# Nanobody variants against a Streptomyces BON domain-containing protein

The nanobody covers a mostly helical surface of a Streptomyces BON domain-containing protein, where leucines, a methionine and a loop proline form a nonpolar patch flanked by arginines. All structures here are models, and the effects on binding are estimates that no experiment has tested.

Target sequence: MPAPNSAPRIVSRADLLKVFLRTDEELATEIRRTVVERLFPLSHEAVKVTVTEGIATLTGQVRDSHLLGMAERLTHSVEGIVQVHCQLETPTSP

Starting nanobody: QVKLQESGGGLVQPGESLTLSCAVSVRLSDILRVGWYRQAPGKQREMVASILSGGETDYLDSVKGRFTVSRDNTKNTVKLQMNSLKPEDTAIYYCNAIEIREGQFDYYWGQGTQVTVSS

Predicted starting complex, target first:
Amino acid sequence: MPAPNSAPRIVSRADLLKVFLRTDEELATEIRRTVVERLFPLSHEAVKVTVTEGIATLTGQVRDSHLLGMAERLTHSVEGIVQVHCQLETPTSP
Amino acid sequence: QVKLQESGGGLVQPGESLTLSCAVSVRLSDILRVGWYRQAPGKQREMVASILSGGETDYLDSVKGRFTVSRDNTKNTVKLQMNSLKPEDTAIYYCNAIEIREGQFDYYWGQGTQVTVSS
């Protein structure tokens, strides 16, 4: 008598979503820790991160515009983020 | 991968100067940022200065005007000139580098060098 194989695994759409779904607040926390605090350690407290349905918005003032493109790219690489609105500002020089 | 080695720490009197050096094992042009951090006993590590690959610098407010970070791409070193040292500057100073390579963001630390400003 052969040993029973695993029953066919029925994976519902809800089960798949649970594997890939992270809350907006979990995503925002990861962005703060892995992107904002690493790129802007001297001004990270002036940066606000919000996430809504996978859309990240970064606002606030940072001291150096040279890292804005990197901040946007690294934020977009966070698994679960589908769009990034980088609205960070820098002090204008003359 | 990226190796960092700090040097130049020591014991000094208030008002004196020190220069720290950070030797970097790869070309500095491949490094996005080199930062100097410090950690005093019982406190969290904090950045005091940074310099980007393009030469842009930034400083903790409490060290502005006293500390200057610079880089020498020929020698693959980053230096921290610390002037007008105060007892509150006493800490272990660490060099940190951010490398971007093949879409990865890697973060490296040196072993630290002690700076002690006597009271």

Numbering runs sequentially along each chain and follows no antibody scheme.

In the starting model, Arg33 of CDR1 hydrogen-bonds to the backbone of target Arg38 and Leu39. Binder Leu32 and Leu52 meet target Leu67, while framework Met47 rests against target Pro41 and Leu42. Binder Asp58 and Asp61 form salt bridges with target Arg63. In CDR3, Ile100 touches target Met70, and Phe105 lies across target Arg38, Leu39 and Leu74.

## 1. L52Y and I100Y

L52Y in CDR2 with I100Y in CDR3 is predicted to impair binding relative to the start. The original side chains meet target Leu67 and Met70, respectively. Tyrosine may be too bulky at either site, but the variant has no reliable pose to confirm this.

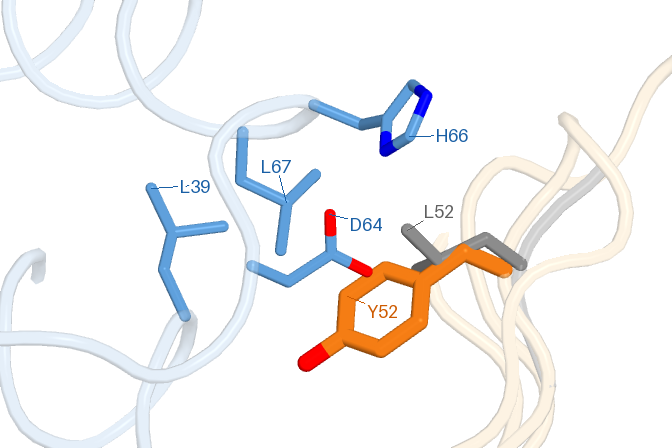
L52Y is laid onto the earlier pose near target Leu39, His66 and Leu67, with the old side chain gray, the new one orange and target residues blue. Dashes in these pictures mark polar contacts in a single prediction; the discussion ignores those that don't recur across predictions.

## 2. L52R and F105W

Combining L52R with F105W is computed to be strongly unfavorable. Arginine would bring a charge beside target Leu67, and tryptophan would enlarge the ring lying on target Arg38, Leu39 and Leu74. Either could disturb the packing, though the complex cannot be modeled with confidence.

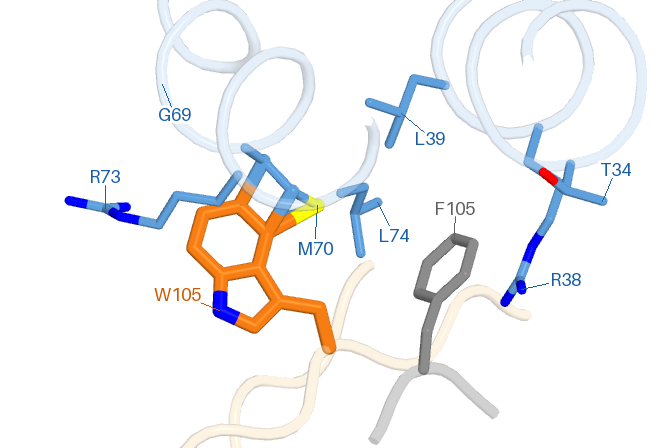
F105W is shown with target Arg38, Leu39, Met70 and Leu74.

## 3. R33D and L52N

R33D and L52N together are predicted to impair binding severely. Aspartate cannot donate the hydrogen bonds that binder Arg33 offers the target backbone, and asparagine is a polar partner for target Leu67. With no dependable pose, both explanations are inferences.

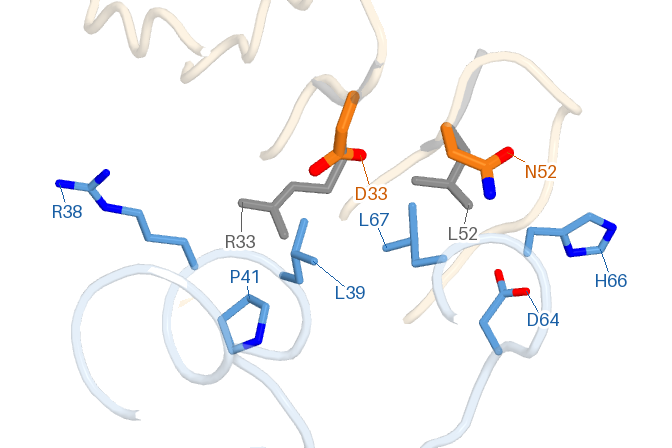
R33D and L52N are overlaid on the earlier pose beside target Arg38, Leu39, Pro41 and Leu67.

## 4. I98D and Y107Q

The CDR3 mutations I98D and Y107Q are predicted to improve binding, and this variant becomes the best design so far. Binder Ile98 only grazes target Arg38, while Tyr107 and both replacements lack a lasting target contact. Nearby, contact with target Leu74 passes from binder Phe105 to Ile100. The loop may settle differently, but the contacts do not explain the gain.

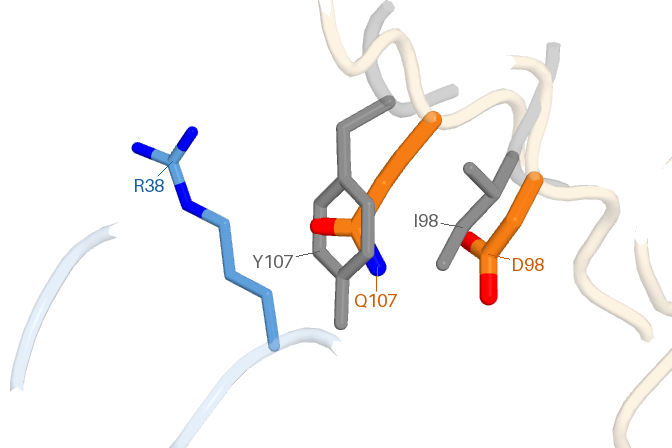
I98D and Y107Q are shown with target Arg38.

## 5. D98I and G103N

Against this new baseline, D98I with G103N is computed to be unfavorable. Binder Ile98 again brushes target Arg38. Binder Gly103 just reaches target Leu74, and asparagine adds only glancing contacts with target Arg73 and Ser77. The salt bridge from binder Asp58 to target Arg63 disappears, which may contribute, as may the loss of glycine's flexibility in CDR3.

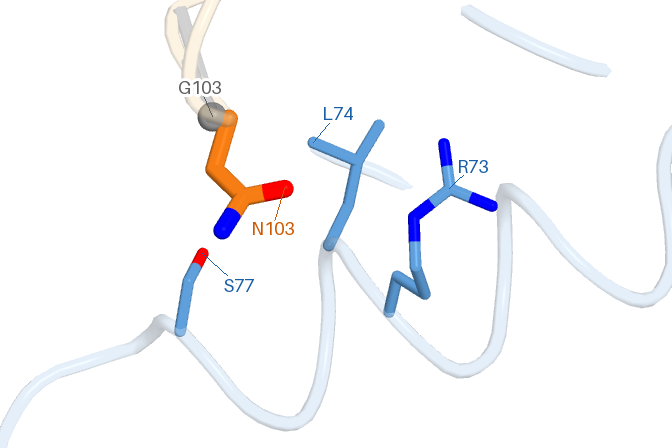
G103N is shown beside target Arg73, Leu74 and Ser77.

## 6. L52S and Y59P

L52S and Y59P, both in CDR2, are predicted to impair binding greatly. Serine offers little to replace leucine against target His66 and Leu67. Proline restricts the backbone where binder Tyr59 makes a main-chain hydrogen bond with target Arg63. Both are plausible costs, although the variant's placement is uncertain.

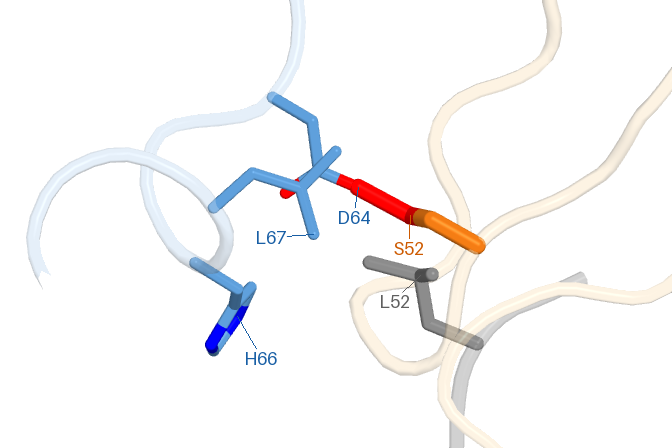
L52S is shown near target Asp64, His66 and Leu67.

## 7. E56T and I100F

The variant carrying E56T in CDR2 and I100F is computed to be unfavorable. Binder Glu56 rests on target His66, close to the like charge of target Asp64, whereas threonine hydrogen-bonds to that aspartate. Binder Phe100, however, keeps target Leu74 and loses Met70. Binder Leu32 also leaves target Leu67, and binder Tyr59 and Asp61 lose their bonds to target Arg63. These losses seem to outweigh the new hydrogen bond.

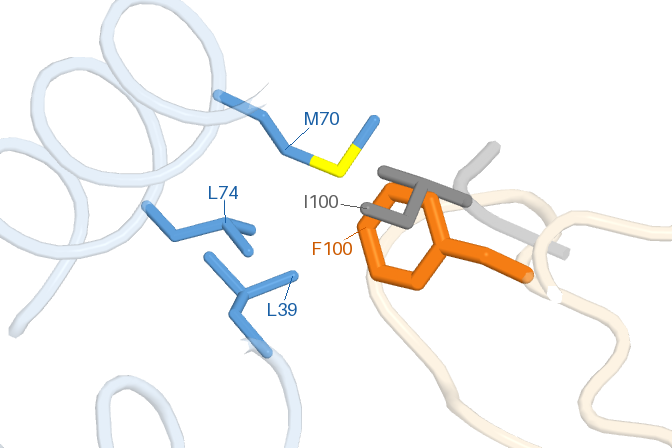
I100F is shown with target Leu39, Met70 and Leu74.

## 8. L52H and D58F

Pairing L52H with D58F in CDR2 is predicted to impair binding by a wide margin. Phenylalanine cannot preserve the salt bridge to target Arg63, and histidine is probably a poorer match than leucine for target Leu67. No trustworthy pose emerges to show the new contacts.

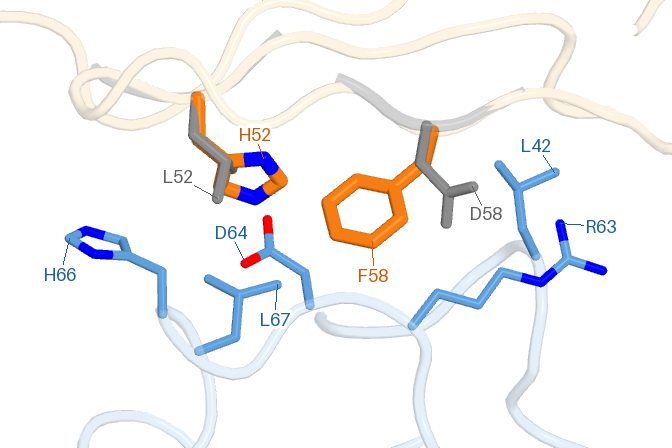
L52H and D58F are laid onto the earlier pose near target Leu42, Arg63, His66 and Leu67.

## 9. R33W and D58K

R33W with D58K is computed to be highly unfavorable. Lysine would set a positive charge against target Arg63, and a rigid tryptophan is unlikely to reproduce arginine's hydrogen bonds to the target backbone. This reading rests on the old contacts, since the new arrangement is unresolved.

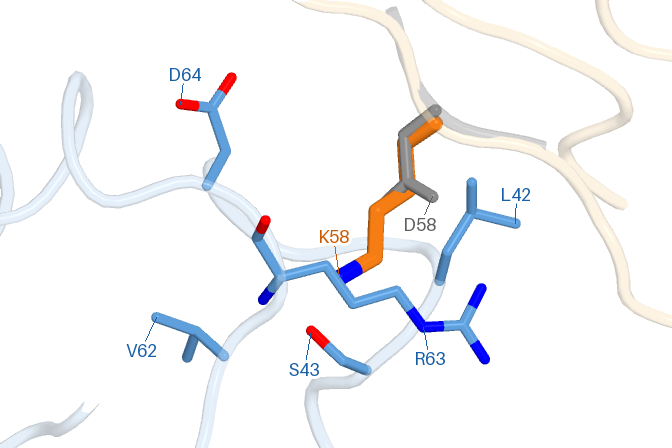
D58K is overlaid on the earlier pose beside target Leu42, Arg63 and Asp64.

## 10. R33I and F105L

Together, R33I and F105L are predicted to impair binding sharply. Binder Ile33 touches target Leu39 but gives up the backbone hydrogen bonds and the contact with target Pro41. Binder Leu105 keeps target Arg38 and trades Leu39 for Leu74.

Elsewhere, binder Asp98 and Gln107 engage target Arg38, while binder Leu32 and Ile100 lose target Leu67 and Leu74, respectively. The missing hydrogen bonds are a likely cost, though the two mutations are not separated.

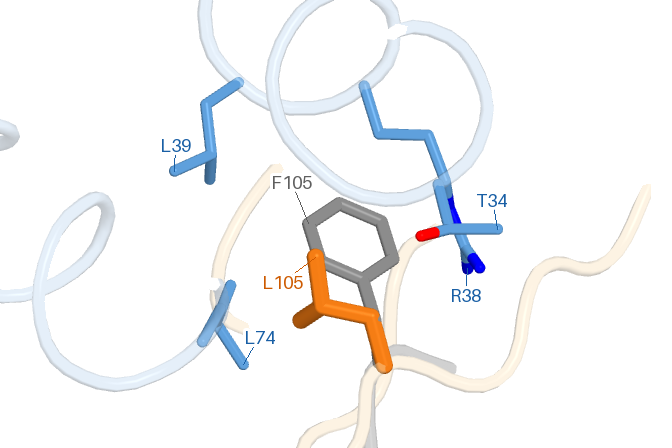
F105L is shown with target Thr34, Arg38, Leu39 and Leu74.

## 11. R33I and I100V

When R33I accompanies I100V, the result is computed to be very unfavorable. Isoleucine again removes the hydrogen-bonding side chain at binder position 33, and valine has less reach toward target Met70 and Leu74. The model is too uncertain to say which contacts survive.

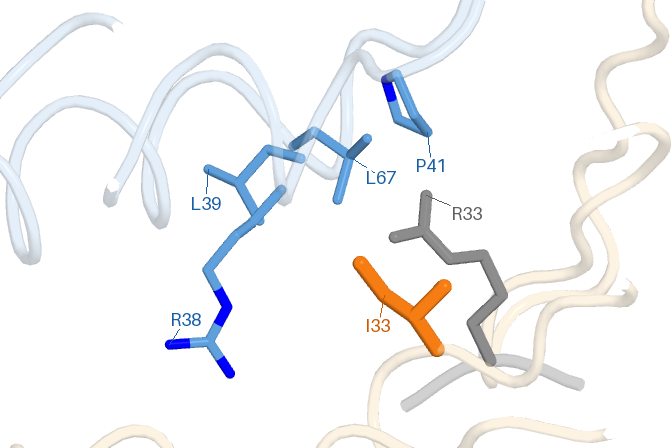
R33I is shown near target Arg38, Leu39, Pro41 and Leu67.

## 12. E56Y and F105Q

E56Y plus F105Q is predicted to impair binding. Binder Tyr56 gives up the contact with target His66 and only skims Asp64. Binder Gln105 holds no steady contact, leaving binder Ile100 to cover target Arg38 and Leu39. Binder Asp98 gains a salt bridge to target Arg38, but this apparently cannot repay the lost packing.

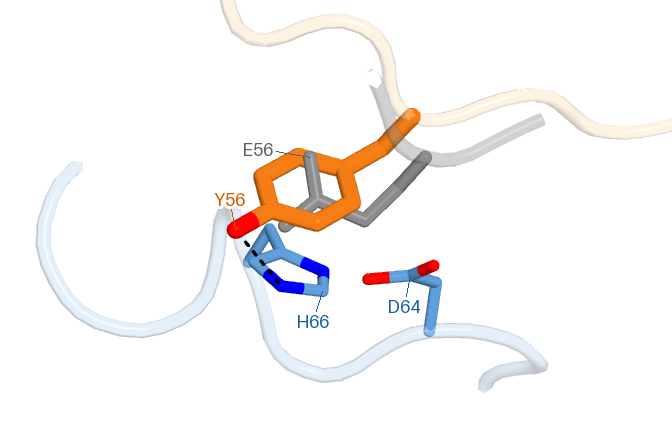
E56Y is shown beside target Asp64 and His66.

## 13. Q104R and F105L

The adjacent CDR3 mutations Q104R and F105L are computed to be favorable, and both join the best design so far. Binder Arg104 lightly touches target Leu74, where glutamine has no lasting contact. Binder Leu105 retains target Arg38 and Leu39, adds Leu74, and hydrogen-bonds to Arg38 through its own backbone.

Binder Arg33 also gains packing against target Leu39, as does binder Gln107 against target Arg38. The smaller leucine may let the loop sit closer, which would point to R33I as the main liability in variant 10.

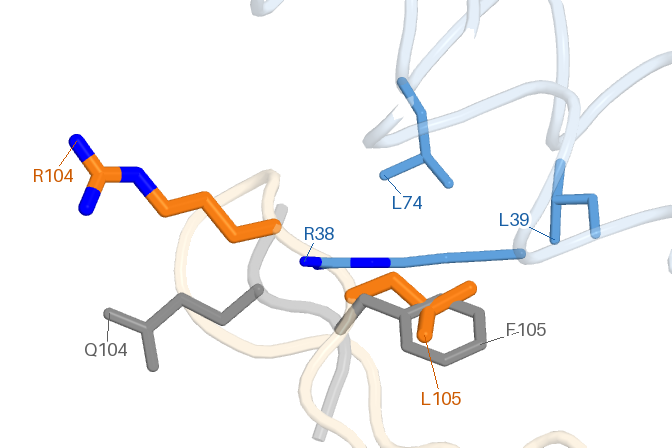
F105L and Q104R are shown with target Arg38, Leu39 and Leu74.

## 14. D98I and I100L

Adding D98I and I100L is predicted to improve binding, and both are carried forward. Where binder Asp98 only grazes target Arg38, isoleucine now lies against it. Binder Leu100 keeps target Met70 and Leu74, perhaps with a better-fitting shape. Packing is lost between binder Leu32 and target Leu67, and between binder Arg33 and target Leu39. Since D98I also occurs in the unfavorable variant 5, any benefit from it may depend on the surrounding loop.

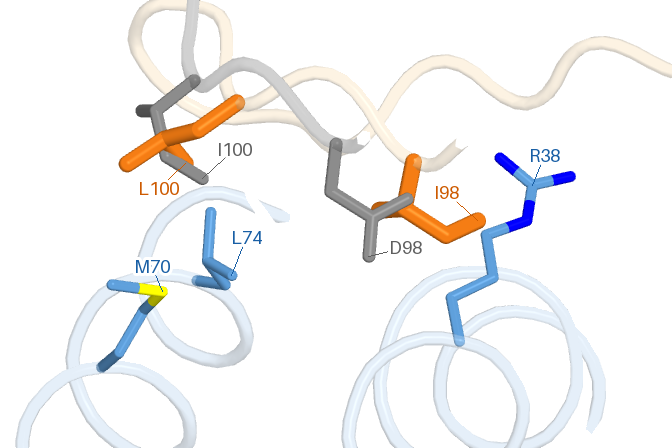
I100L and D98I are shown with target Arg38, Met70 and Leu74.

## 15. R33F and R104S

R33F with R104S is computed to be strongly unfavorable. In the best design so far, binder Arg33 hydrogen-bonds to the backbone of target Leu39, rests on Pro41 and forms a salt bridge with Asp64. Phenylalanine can supply neither polar interaction. Binder Arg104 merely brushes target Leu74, so R33F is the likelier cause, though no reliable pose supports this.

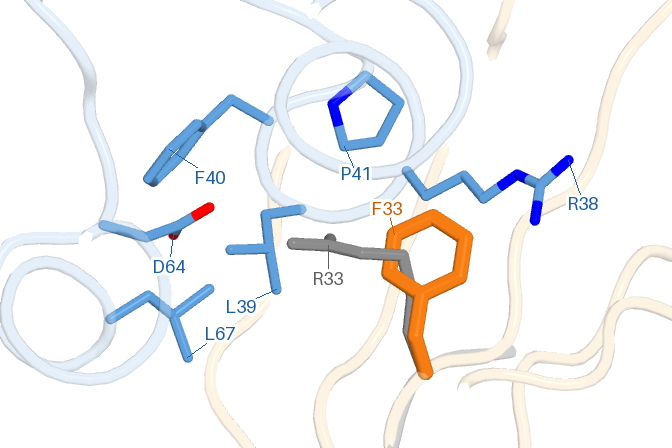
R33F is laid onto the earlier pose near target Leu39, Pro41 and Asp64.

## 16. L32P and E56R

L32P in CDR1 with E56R is predicted to impair binding severely. Proline keeps leucine's contact with target Met70, while arginine loses glutamate's faint touch on target His66. Farther away, target Arg38 loses both its packing with binder Ile98 and its hydrogen bond to the backbone of binder Leu105. The local changes explain little, so a broader shift in the nanobody's seating may be responsible.

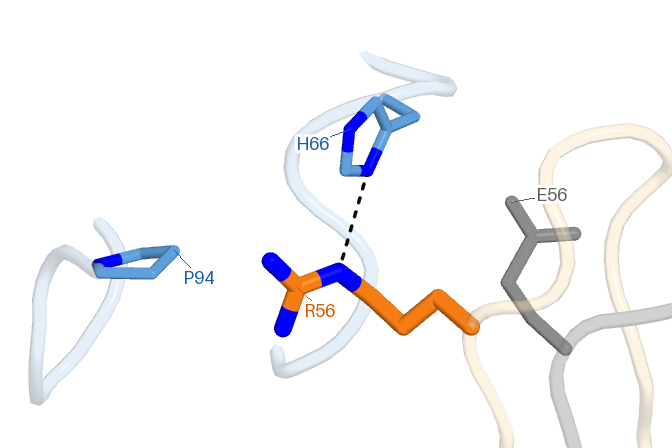
E56R is shown with target His66 and Pro94.

## The best design and what the target favors

Variant 14 is the best overall and is predicted to improve binding greatly over the start, with moderate confidence in its modeled interface. It carries I100L, Q104R, F105L and Y107Q, with position 98 back at isoleucine.

Final nanobody: QVKLQESGGGLVQPGESLTLSCAVSVRLSDILRVGWYRQAPGKQREMVASILSGGETDYLDSVKGRFTVSRDNTKNTVKLQMNSLKPEDTAIYYCNAIELREGRLDQYWGQGTQVTVSS

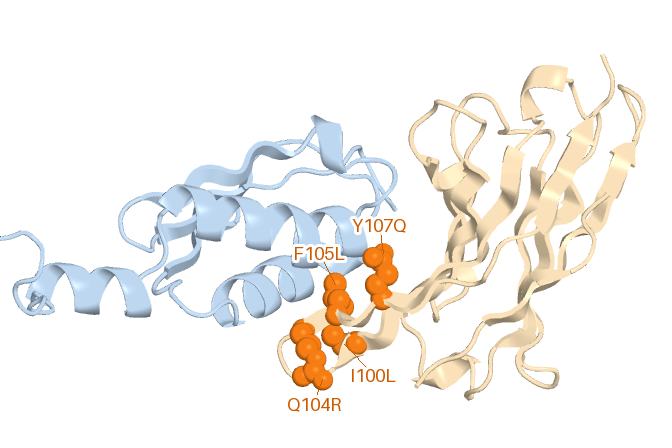
The final complex is shown with the target pale blue, the binder pale orange and the side chains that differ from the start as orange spheres.

Because every variant changes two residues, preferences at single positions are inferred. The predictions favor arginine at binder position 33, reaching the target's Leu39 backbone and Asp64, and leucine at 52, against target His66 and Leu67. They also favor aspartate at 58, opposite target Arg63. Framework Met47 covers target Pro41 and Leu42, although no alternative is tried there.

In CDR3, the models favor medium-sized aliphatic side chains: Leu100 on target Met70 and Leu74, and Leu105 on target Arg38, Leu39 and Leu74. Binder Ile98 and Gln107 add packing around target Arg38 in this setting. The predictions argue against replacing binder Arg33, Leu52 or Asp58. More tentatively, they disfavor aromatic rings at binder position 100, tryptophan or glutamine at 105, and proline at 32 or 59.